# Reshaping a Minibinder for Uracil-DNA Glycosylase 1

The target is uracil-DNA glycosylase 1, a DNA repair enzyme: MAPRPLNEIVEAGWAKALEPVAGQITSMGEFLRAEIAAGRTYLPAGANVLRAFQQPFDDVRVLIVGQDPYPTPGHAVGLSFSVAPEVRPLPGSLVNIFRELNTDLNLPQPANGDLTPWTRQGVLLLNRALTTAPRKPAAHRGKGWEEVTEQAIRALAARGKPMVSILWGRDARNLRPLLGDLPALESAHPSPMSADRGFFGSRPFSRANDLLMRLGGQPVDWRLP

The starting design is a 91-residue minibinder: DDDDDDDDDEEVNVELIEKLPVDELVEEIVFRGNDKLTELVQELVDKLEKKEDTTKILEEIKKYIKDKKKYSKNKAKILLKMVEVIKEKLQ

Modelled complex:
Amino acid sequence: MAPRPLNEIVEAGWAKALEPVAGQITSMGEFLRAEIAAGRTYLPAGANVLRAFQQPFDDVRVLIVGQDPYPTPGHAVGLSFSVAPEVRPLPGSLVNIFRELNTDLNLPQPANGDLTPWTRQGVLLLNRALTTAPRKPAAHRGKGWEEVTEQAIRALAARGKPMVSILWGRDARNLRPLLGDLPALESAHPSPMSADRGFFGSRPFSRANDLLMRLGGQPVDWRLP
Amino acid sequence: DDDDDDDDDEEVNVELIEKLPVDELVEEIVFRGNDKLTELVQELVDKLEKKEDTTKILEEIKKYIKDKKKYSKNKAKILLKMVEVIKEKLQ
């Protein structure tokens, strides 16, 4: 299938912002088709690969960076950390995120792991690599997605609009130079093996709102149903 | 290596490792390891699920992890425990 113009597959602001890497997006489509032809599959489902870019570029107020899609079949939905509402048990990192949501903002445990309402609040849930192989964590790291997501982050930083980035873990901290003068909240990763070492008590949700308001932007309503 | 500081004072939390599903254990190994270790562990998981002999791949993984040029003592202990638990859960 021939590649479609970006403005037919992502939100209009993103189509403009990602124009410098349109060729790389096409190359990643070719890579994925080659994987299918070789008898391998990928995650998330093809319709969700660019899902993070379906929300308005100009409305992004918080950037949360994940590294790779969940490798467990049925988990990855194209938004970092999010899962479909029927997924049980929740991935361990998401359990810890919800624990911190409760202690930070006194919000109840959400009914499920679907983080889509955050995207309607201008939270961009962006993985650095947008695909992986089933049961093979990070299988597509270094395959070319990072050029695309680096451009996405550079374009956000260049808007001249209030934005706060939430950077969990060492790999996410390496993105700091792309953000210029925009504030970033750094802490340990919410994974089960690292959350006790600085994620719990980091209060990323309230602190992001404090920083947004200091920048003259609108706070996020972090509630989930 | 510049990344050793994060792992050097990490204690082995056996109870937590034993509770994690296999896919999350593999993710934790990917976070702490490198591409070669990731490849070896993925081969181990594939062989375990197919009920194939894993003796050679397990020896290779243990030798790789125990190479002092690659991993500190604490990181090696954590990685070896995760591999042991993956084997136990998939046998």

The site consists mostly of target loops. Pro192 and Met193 offer a nonpolar patch beside His189 and Ser191, while Pro71 and Pro137 provide further packing surfaces. Positive charge comes from the target's Arg135, Lys136, Arg141, Arg170 and Arg197. The binder lays its third helix across these loops, supported by its second and fourth helices and an acidic N-terminal segment.

All structures and binding outcomes here are computed predictions, not experimental measurements.

## F31M

Phe31, in the binder's third helix, has no lasting contact with the target. Is the F31M design a poorer binder than the starting one?

No, it is predicted to be a far better binder, and the replacement is carried forward. Met31 rests against the target's His189 and Ser191, and its backbone hydrogen-bonds to target Arg170. The gain comes even though binder Met82 leaves target Met193 and binder Lys75 approaches the similarly charged Arg170. Flexible methionine probably settles where a rigid ring cannot.

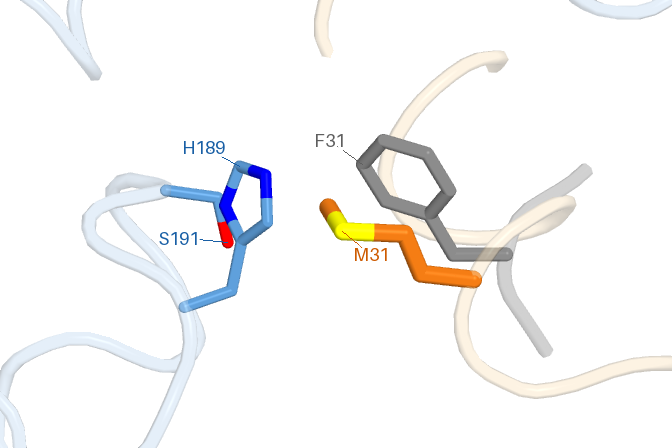
F31M beside target His189 and Ser191, with the old side chain gray, the new one orange and target residues blue. Only one of the repeated predictions is pictured each time, with dashes for its possible hydrogen bonds; the text counts only contacts that most of the models share.

## E24N and E28W

In the same helix, Glu24 hydrogen-bonds to the backbone of target Gly92. Glu28 hydrogen-bonds to target Ser191 and the Met193 backbone, and also packs against Met193. With E24N and E28W, does the binder retain less affinity than the best design so far?

Yes, predicted affinity is far lower, and both replacements are dropped. No reliable bound arrangement emerges. Tryptophan may be too bulky, or asparagine too short, but their effects cannot be separated.

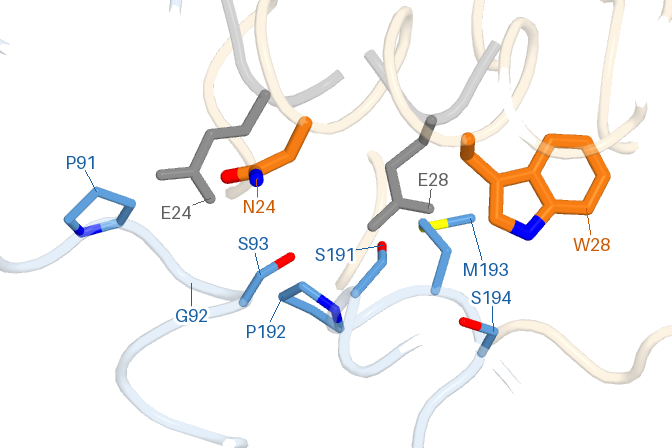
E24N and E28W with target Pro91 to Ser93 and Ser191 to Ser194.

## R32Q and D35E

Arg32, in the binder's third helix, lies against target Met193 and hydrogen-bonds to its backbone. Asp35, in the fourth, has no regular target partner. What do R32Q and D35E do to binding?

They greatly impair predicted binding, so neither is kept. Neither Gln32 nor Glu35 engages the target consistently. Losing the arginine's hold on Met193 is a plausible cause, although the replacement at 35 could contribute.

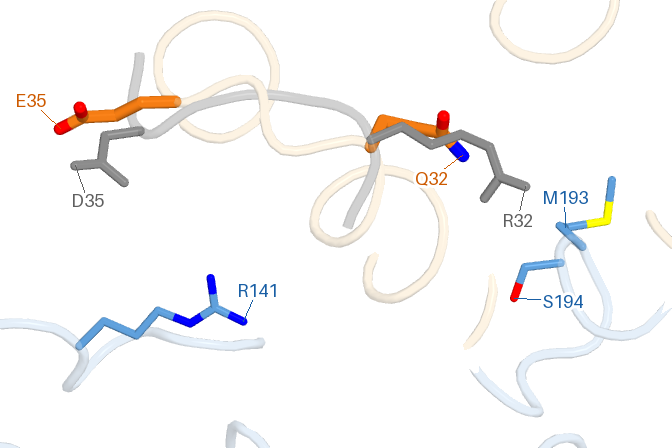
R32Q and D35E with target Arg141, Met193 and Ser194.

## V30L and M31N

Along the binder's third helix, Val30 touches target Pro137, and Met31 meets target His189, Ser191 and Arg170. In which direction do V30L and M31N push binding?

Steeply downward, by prediction, and the pair is discarded. Leu30 reaches target Pro137 and Ala138, but Asn31 loses the methionine's contacts. Binder Glu28 and Gln42 also lose their hydrogen bonds to the target backbone. A short polar side chain probably cannot reproduce methionine's packing, though the larger leucine might also displace the helix.

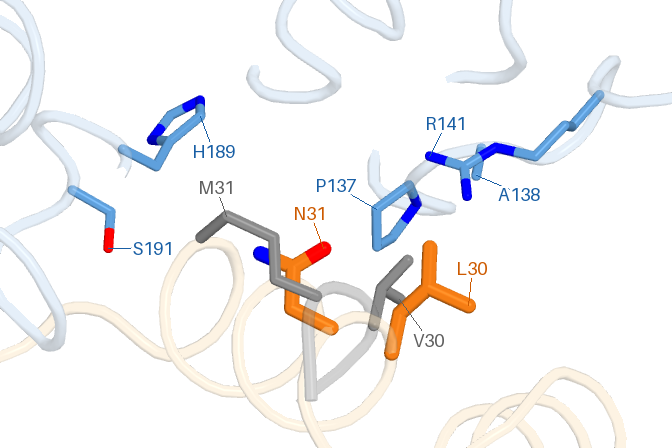
V30L and M31N with target Pro137, Ala138, Arg141, His189 and Ser191.

## R32V

Binder Arg32, which packs against target Met193 and bonds to its backbone, now changes alone. Does the R32V design bind less well than the best design so far?

Yes, it is predicted to bind far less well, and arginine stays. Val32 gives up Met193 and only grazes target Arg170. Binder Val30 leaves target Pro137, while binder Glu24 picks up target Pro91. Valine's short reach and lack of a side-chain hydrogen-bond donor are likely responsible.

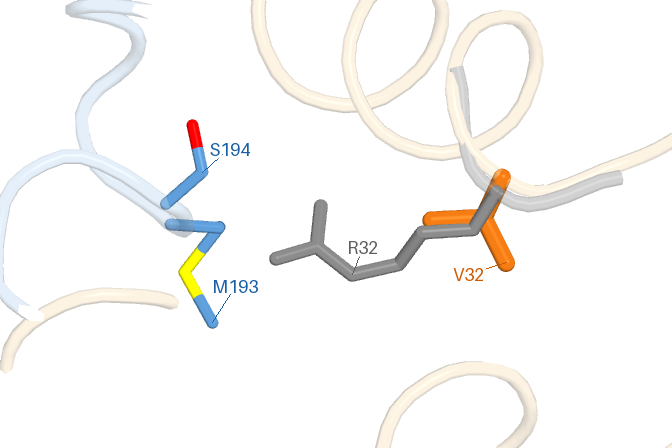
R32V with target Met193 and Ser194.

## L16F

Leu16, in the binder's second helix, sits against the target's Pro192 and Met193. Is L16F, a larger hydrophobic replacement, harmful or helpful to the complex?

It is predicted to be very harmful, and leucine remains. The binder can no longer be placed with confidence, so its contacts are unknown. One reading is that this patch leaves too little room for an aromatic ring.

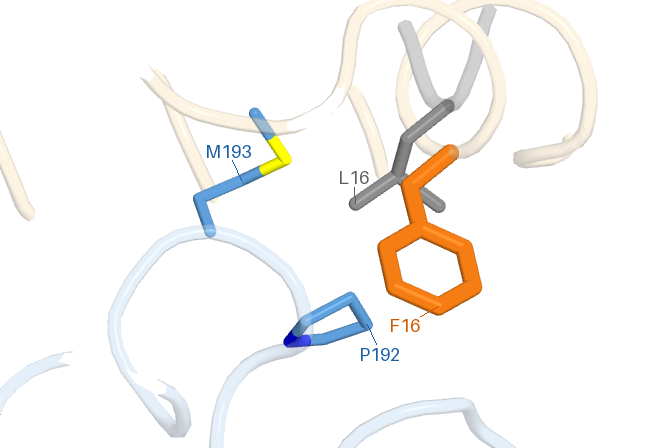
L16F with target Pro192 and Met193.

## D2N and E49D

Asp2, in the binder's opening loop, makes no persistent target contact. Glu49, in the fourth helix, forms a salt bridge with target Arg135. Do D2N and E49D make a poorer binder than the best design so far?

No, they make a better one in the prediction, and both join F31M. Asn2 brushes target Arg170, and Asp49 keeps the salt bridge. The shorter acid may sacrifice less freedom when it pairs, but the contacts change little, and neither replacement can take sole credit.

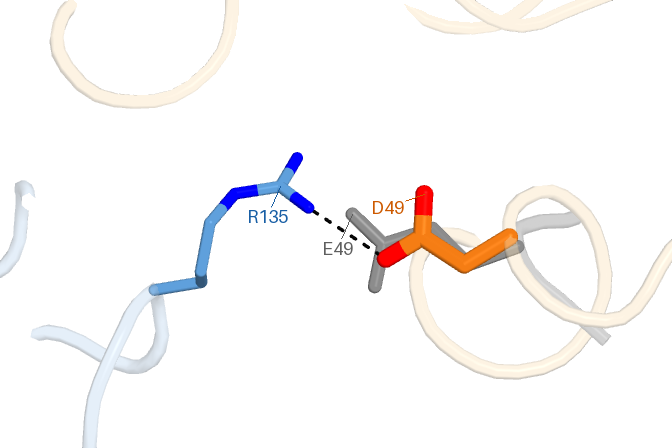
E49D with target Arg135.

## E28Q

Binder Glu28 hydrogen-bonds to target Ser191 and the Met193 backbone. E28Q preserves its size but removes its charge. Does this design retain less affinity than the best design so far?

Yes, its computed affinity is far lower, and glutamate stays. No dependable binding position is found. Glutamine trades an accepting oxygen for a donating amide group, which suggests that this target loop needs a charged carboxylate to receive its hydrogen bonds.

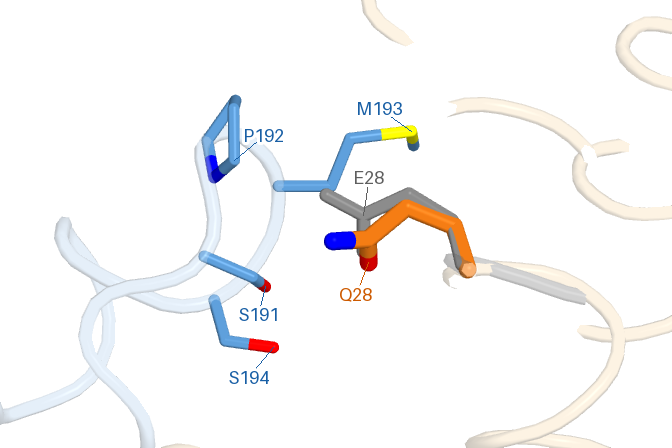
E28Q, laid onto the earlier design's pose, with target Ser191, Pro192, Met193 and Ser194.

## D1N

Asp1, at the tip of the binder's opening loop, has no settled target partner. What does neutralizing it with D1N do to binding?

Predicted binding is essentially unchanged, and the replacement is not adopted. Asn1 skims the target's Arg173, Ser187, Ala188 and Arg197, while the backbone of binder Asp6 loses its hydrogen bond to Arg197. Such glancing contacts from a chain end probably contribute little.

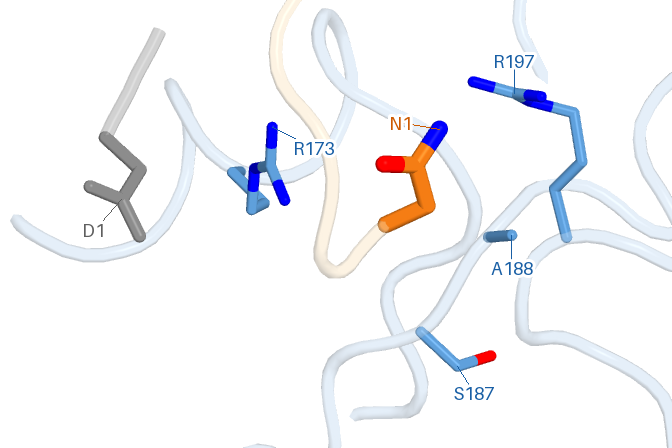
D1N, with the old binder laid onto the new pose, near target Arg173, Ser187, Ala188 and Arg197.

## D7V

Asp7, in the binder's first helix, forms a salt bridge with target Arg197. In which direction does D7V push binding?

Nowhere in particular: predicted binding holds about level, and aspartate is retained. Val7 loses the bridge and only lightly touches Arg197. That ion pair may be worth little because water competes for both charges.

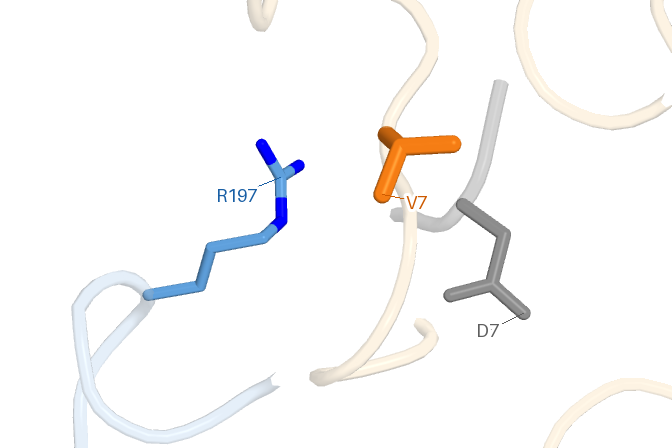
D7V with target Arg197.

## R32L

Binder Arg32 packs and hydrogen-bonds at target Met193, but also sits near the positive charge of target Arg197. Does the R32L design bind less well than the best design so far?

Yes, far less well by prediction, and it is set aside. Leu32 finds no stable contact. Binder Asp6 and Glu10 also lose contacts with Arg197, and binder Leu20 leaves Met193. Glutamine, valine and leucine all forfeit the backbone bond, suggesting that arginine's reach and hydrogen bonding outweigh any nearby repulsion.

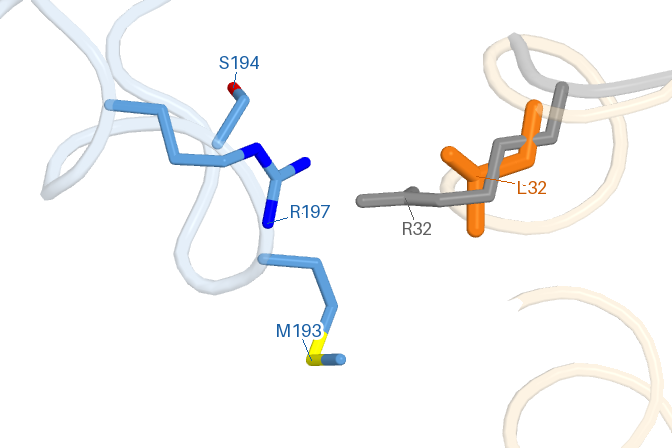
R32L with target Met193, Ser194 and Arg197.

## E28H

E28H puts a polar ring where binder Glu28 bonds to target Ser191 and the Met193 backbone. Is this harmful or helpful to the complex?

It is strongly harmful to modelled binding and is rejected. His28 still lies against Met193 but makes neither hydrogen bond. Binder Met31 leaves Ser191, and binder Glu27 loses target Pro71 and approaches the negative target Asp68. As with glutamine and tryptophan, filling this space seems no substitute for the carboxylate.

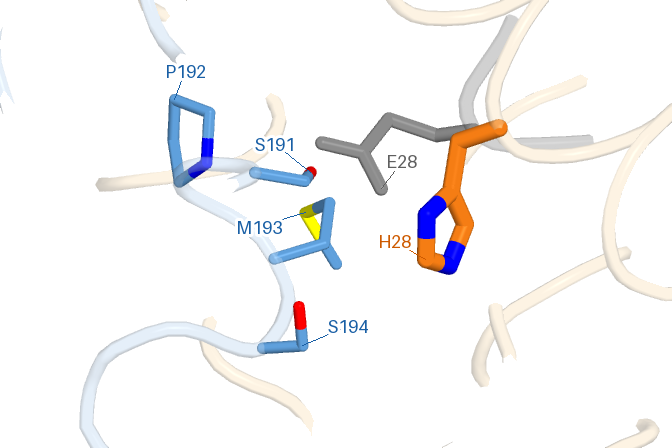
E28H with target Ser191, Pro192, Met193 and Ser194.

## D7L and I17V

Binder Asp7 pairs with target Arg197, while Ile17, in the binder's second helix, touches target Met193. Do D7L and I17V make a poorer binder than the best design so far?

No, the two designs are predicted to be about equivalent, and the earlier one stands. Leu7 grazes Arg197, and Val17 still reaches Met193. Binder Asp6 and Glu10 lose contacts with Arg197, while binder Asp4 and Arg32 gain hydrogen bonds to target Ser194. These shifts may roughly cancel.

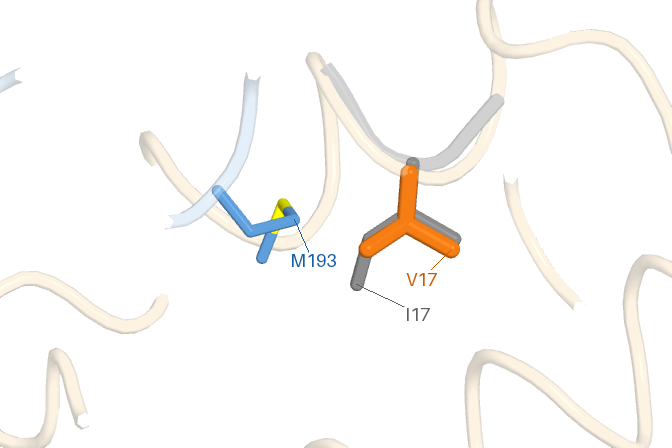
I17V with target Met193.

## L16I

Binder Leu16 covers target Pro192 and Met193, and L16I moves its branch point without adding bulk. Does this design retain less affinity than the best design so far?

No, expected affinity is about the same, and leucine is kept. Ile16 preserves both contacts. Binder Arg32 gains a hydrogen bond to target Ser194, while binder Leu20 leaves Met193. Set beside phenylalanine, this suggests that size matters more here than branching.

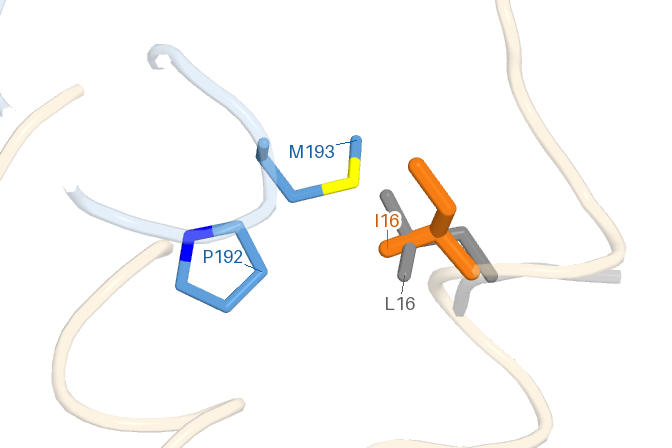
L16I with target Pro192 and Met193.

## D4E

Asp4, in the binder's opening loop, makes only faint contact with target Arg170. What does lengthening it with D4E do to binding?

Computed binding remains much as it was, so aspartate stays. Glu4 has no consistent partner, and binder Asp6 loses its backbone bond to target Arg197. Neither lost contact appears to bear much weight.

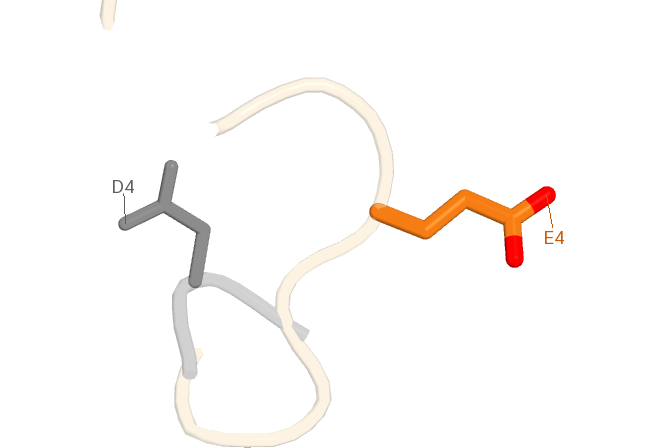
D4E, with the old binder laid onto the new pose and no target residue near enough to draw.

## D4N

D4N instead removes the charge from binder Asp4, at the fringe of target Arg170. In which direction does it push binding?

Predicted binding stays roughly put, and the best design so far is unchanged. Asn4 makes no sustained target contact. With a longer acid and a neutral amide both tolerated, this position probably adds little to recognition.

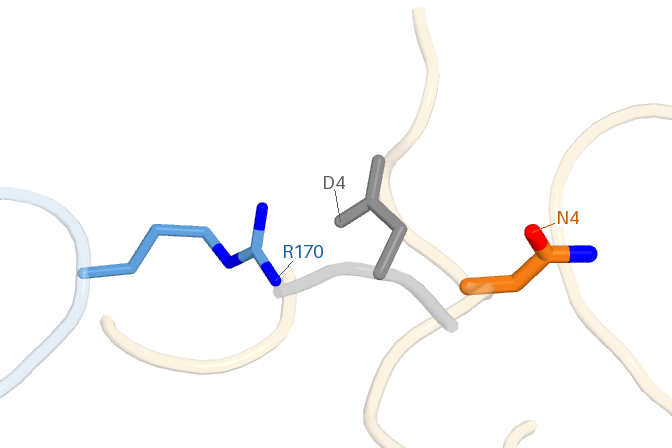
D4N with target Arg170.

## Q42H

Gln42, in the binder's fourth helix, leans on target Lys136 and hydrogen-bonds to the backbone of target Pro137. Does the Q42H design bind less well than the best design so far?

No, it is predicted to bind better, and the replacement is kept. His42 preserves both interactions and adds packing against target Ala139. Binder Asp35 also gains a salt bridge with target Arg141. The ring probably covers more of the loop while still satisfying the backbone hydrogen bond.

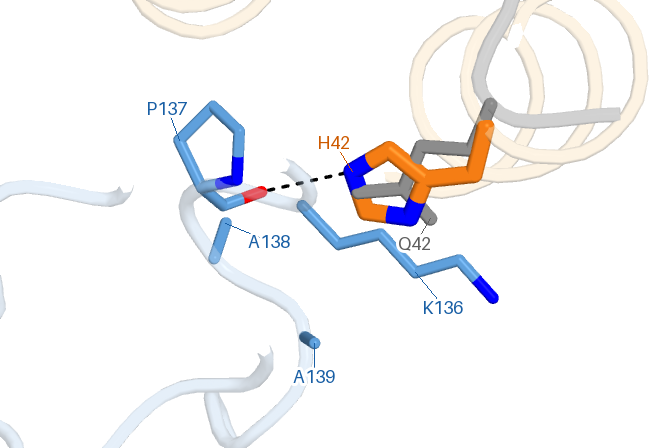
Q42H with target Lys136, Pro137, Ala138 and Ala139.

## What does this target want from a binder?

The best design overall carries D2N, F31M, Q42H and E49D. It is predicted to bind far better than the start, with a confidently modelled interface.

Its sequence is: DNDDDDDDDEEVNVELIEKLPVDELVEEIVMRGNDKLTELVHELVDKLDKKEDTTKILEEIKKYIKDKKKYSKNKAKILLKMVEVIKEKLQ

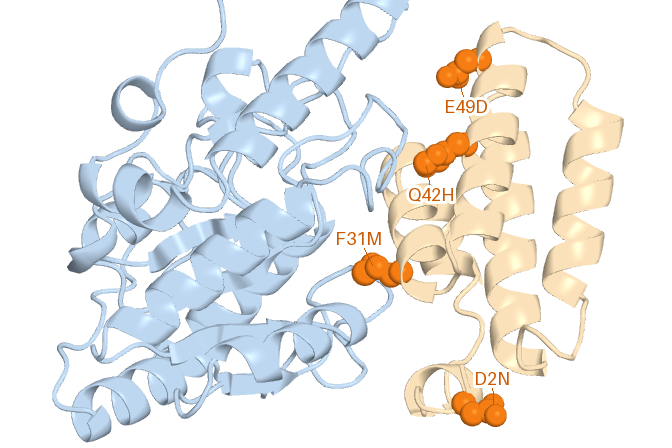
The whole final complex, with the target pale blue, the binder pale orange and side chains that differ from the start as orange spheres.

The predictions favor a close fit between the binder's third helix and the target loop from His189 to Met193. On the binder, that means a carboxylate at 28, a flexible methionine at 31 and a long, hydrogen-bonding arginine at 32, supported by modest aliphatic side chains at 16 and 17.

Facing the target loop from Arg135 to Arg141, they favor histidine at binder position 42, in a design whose acids at 35, 46 and 49 meet positive partners. The binder's positions 1, 4 and 7 appear tolerant. What the predictions discourage is an aromatic ring at 16, a shorter uncharged residue at 32, or any loss of the acid at 28, even to a side chain of nearly the same shape.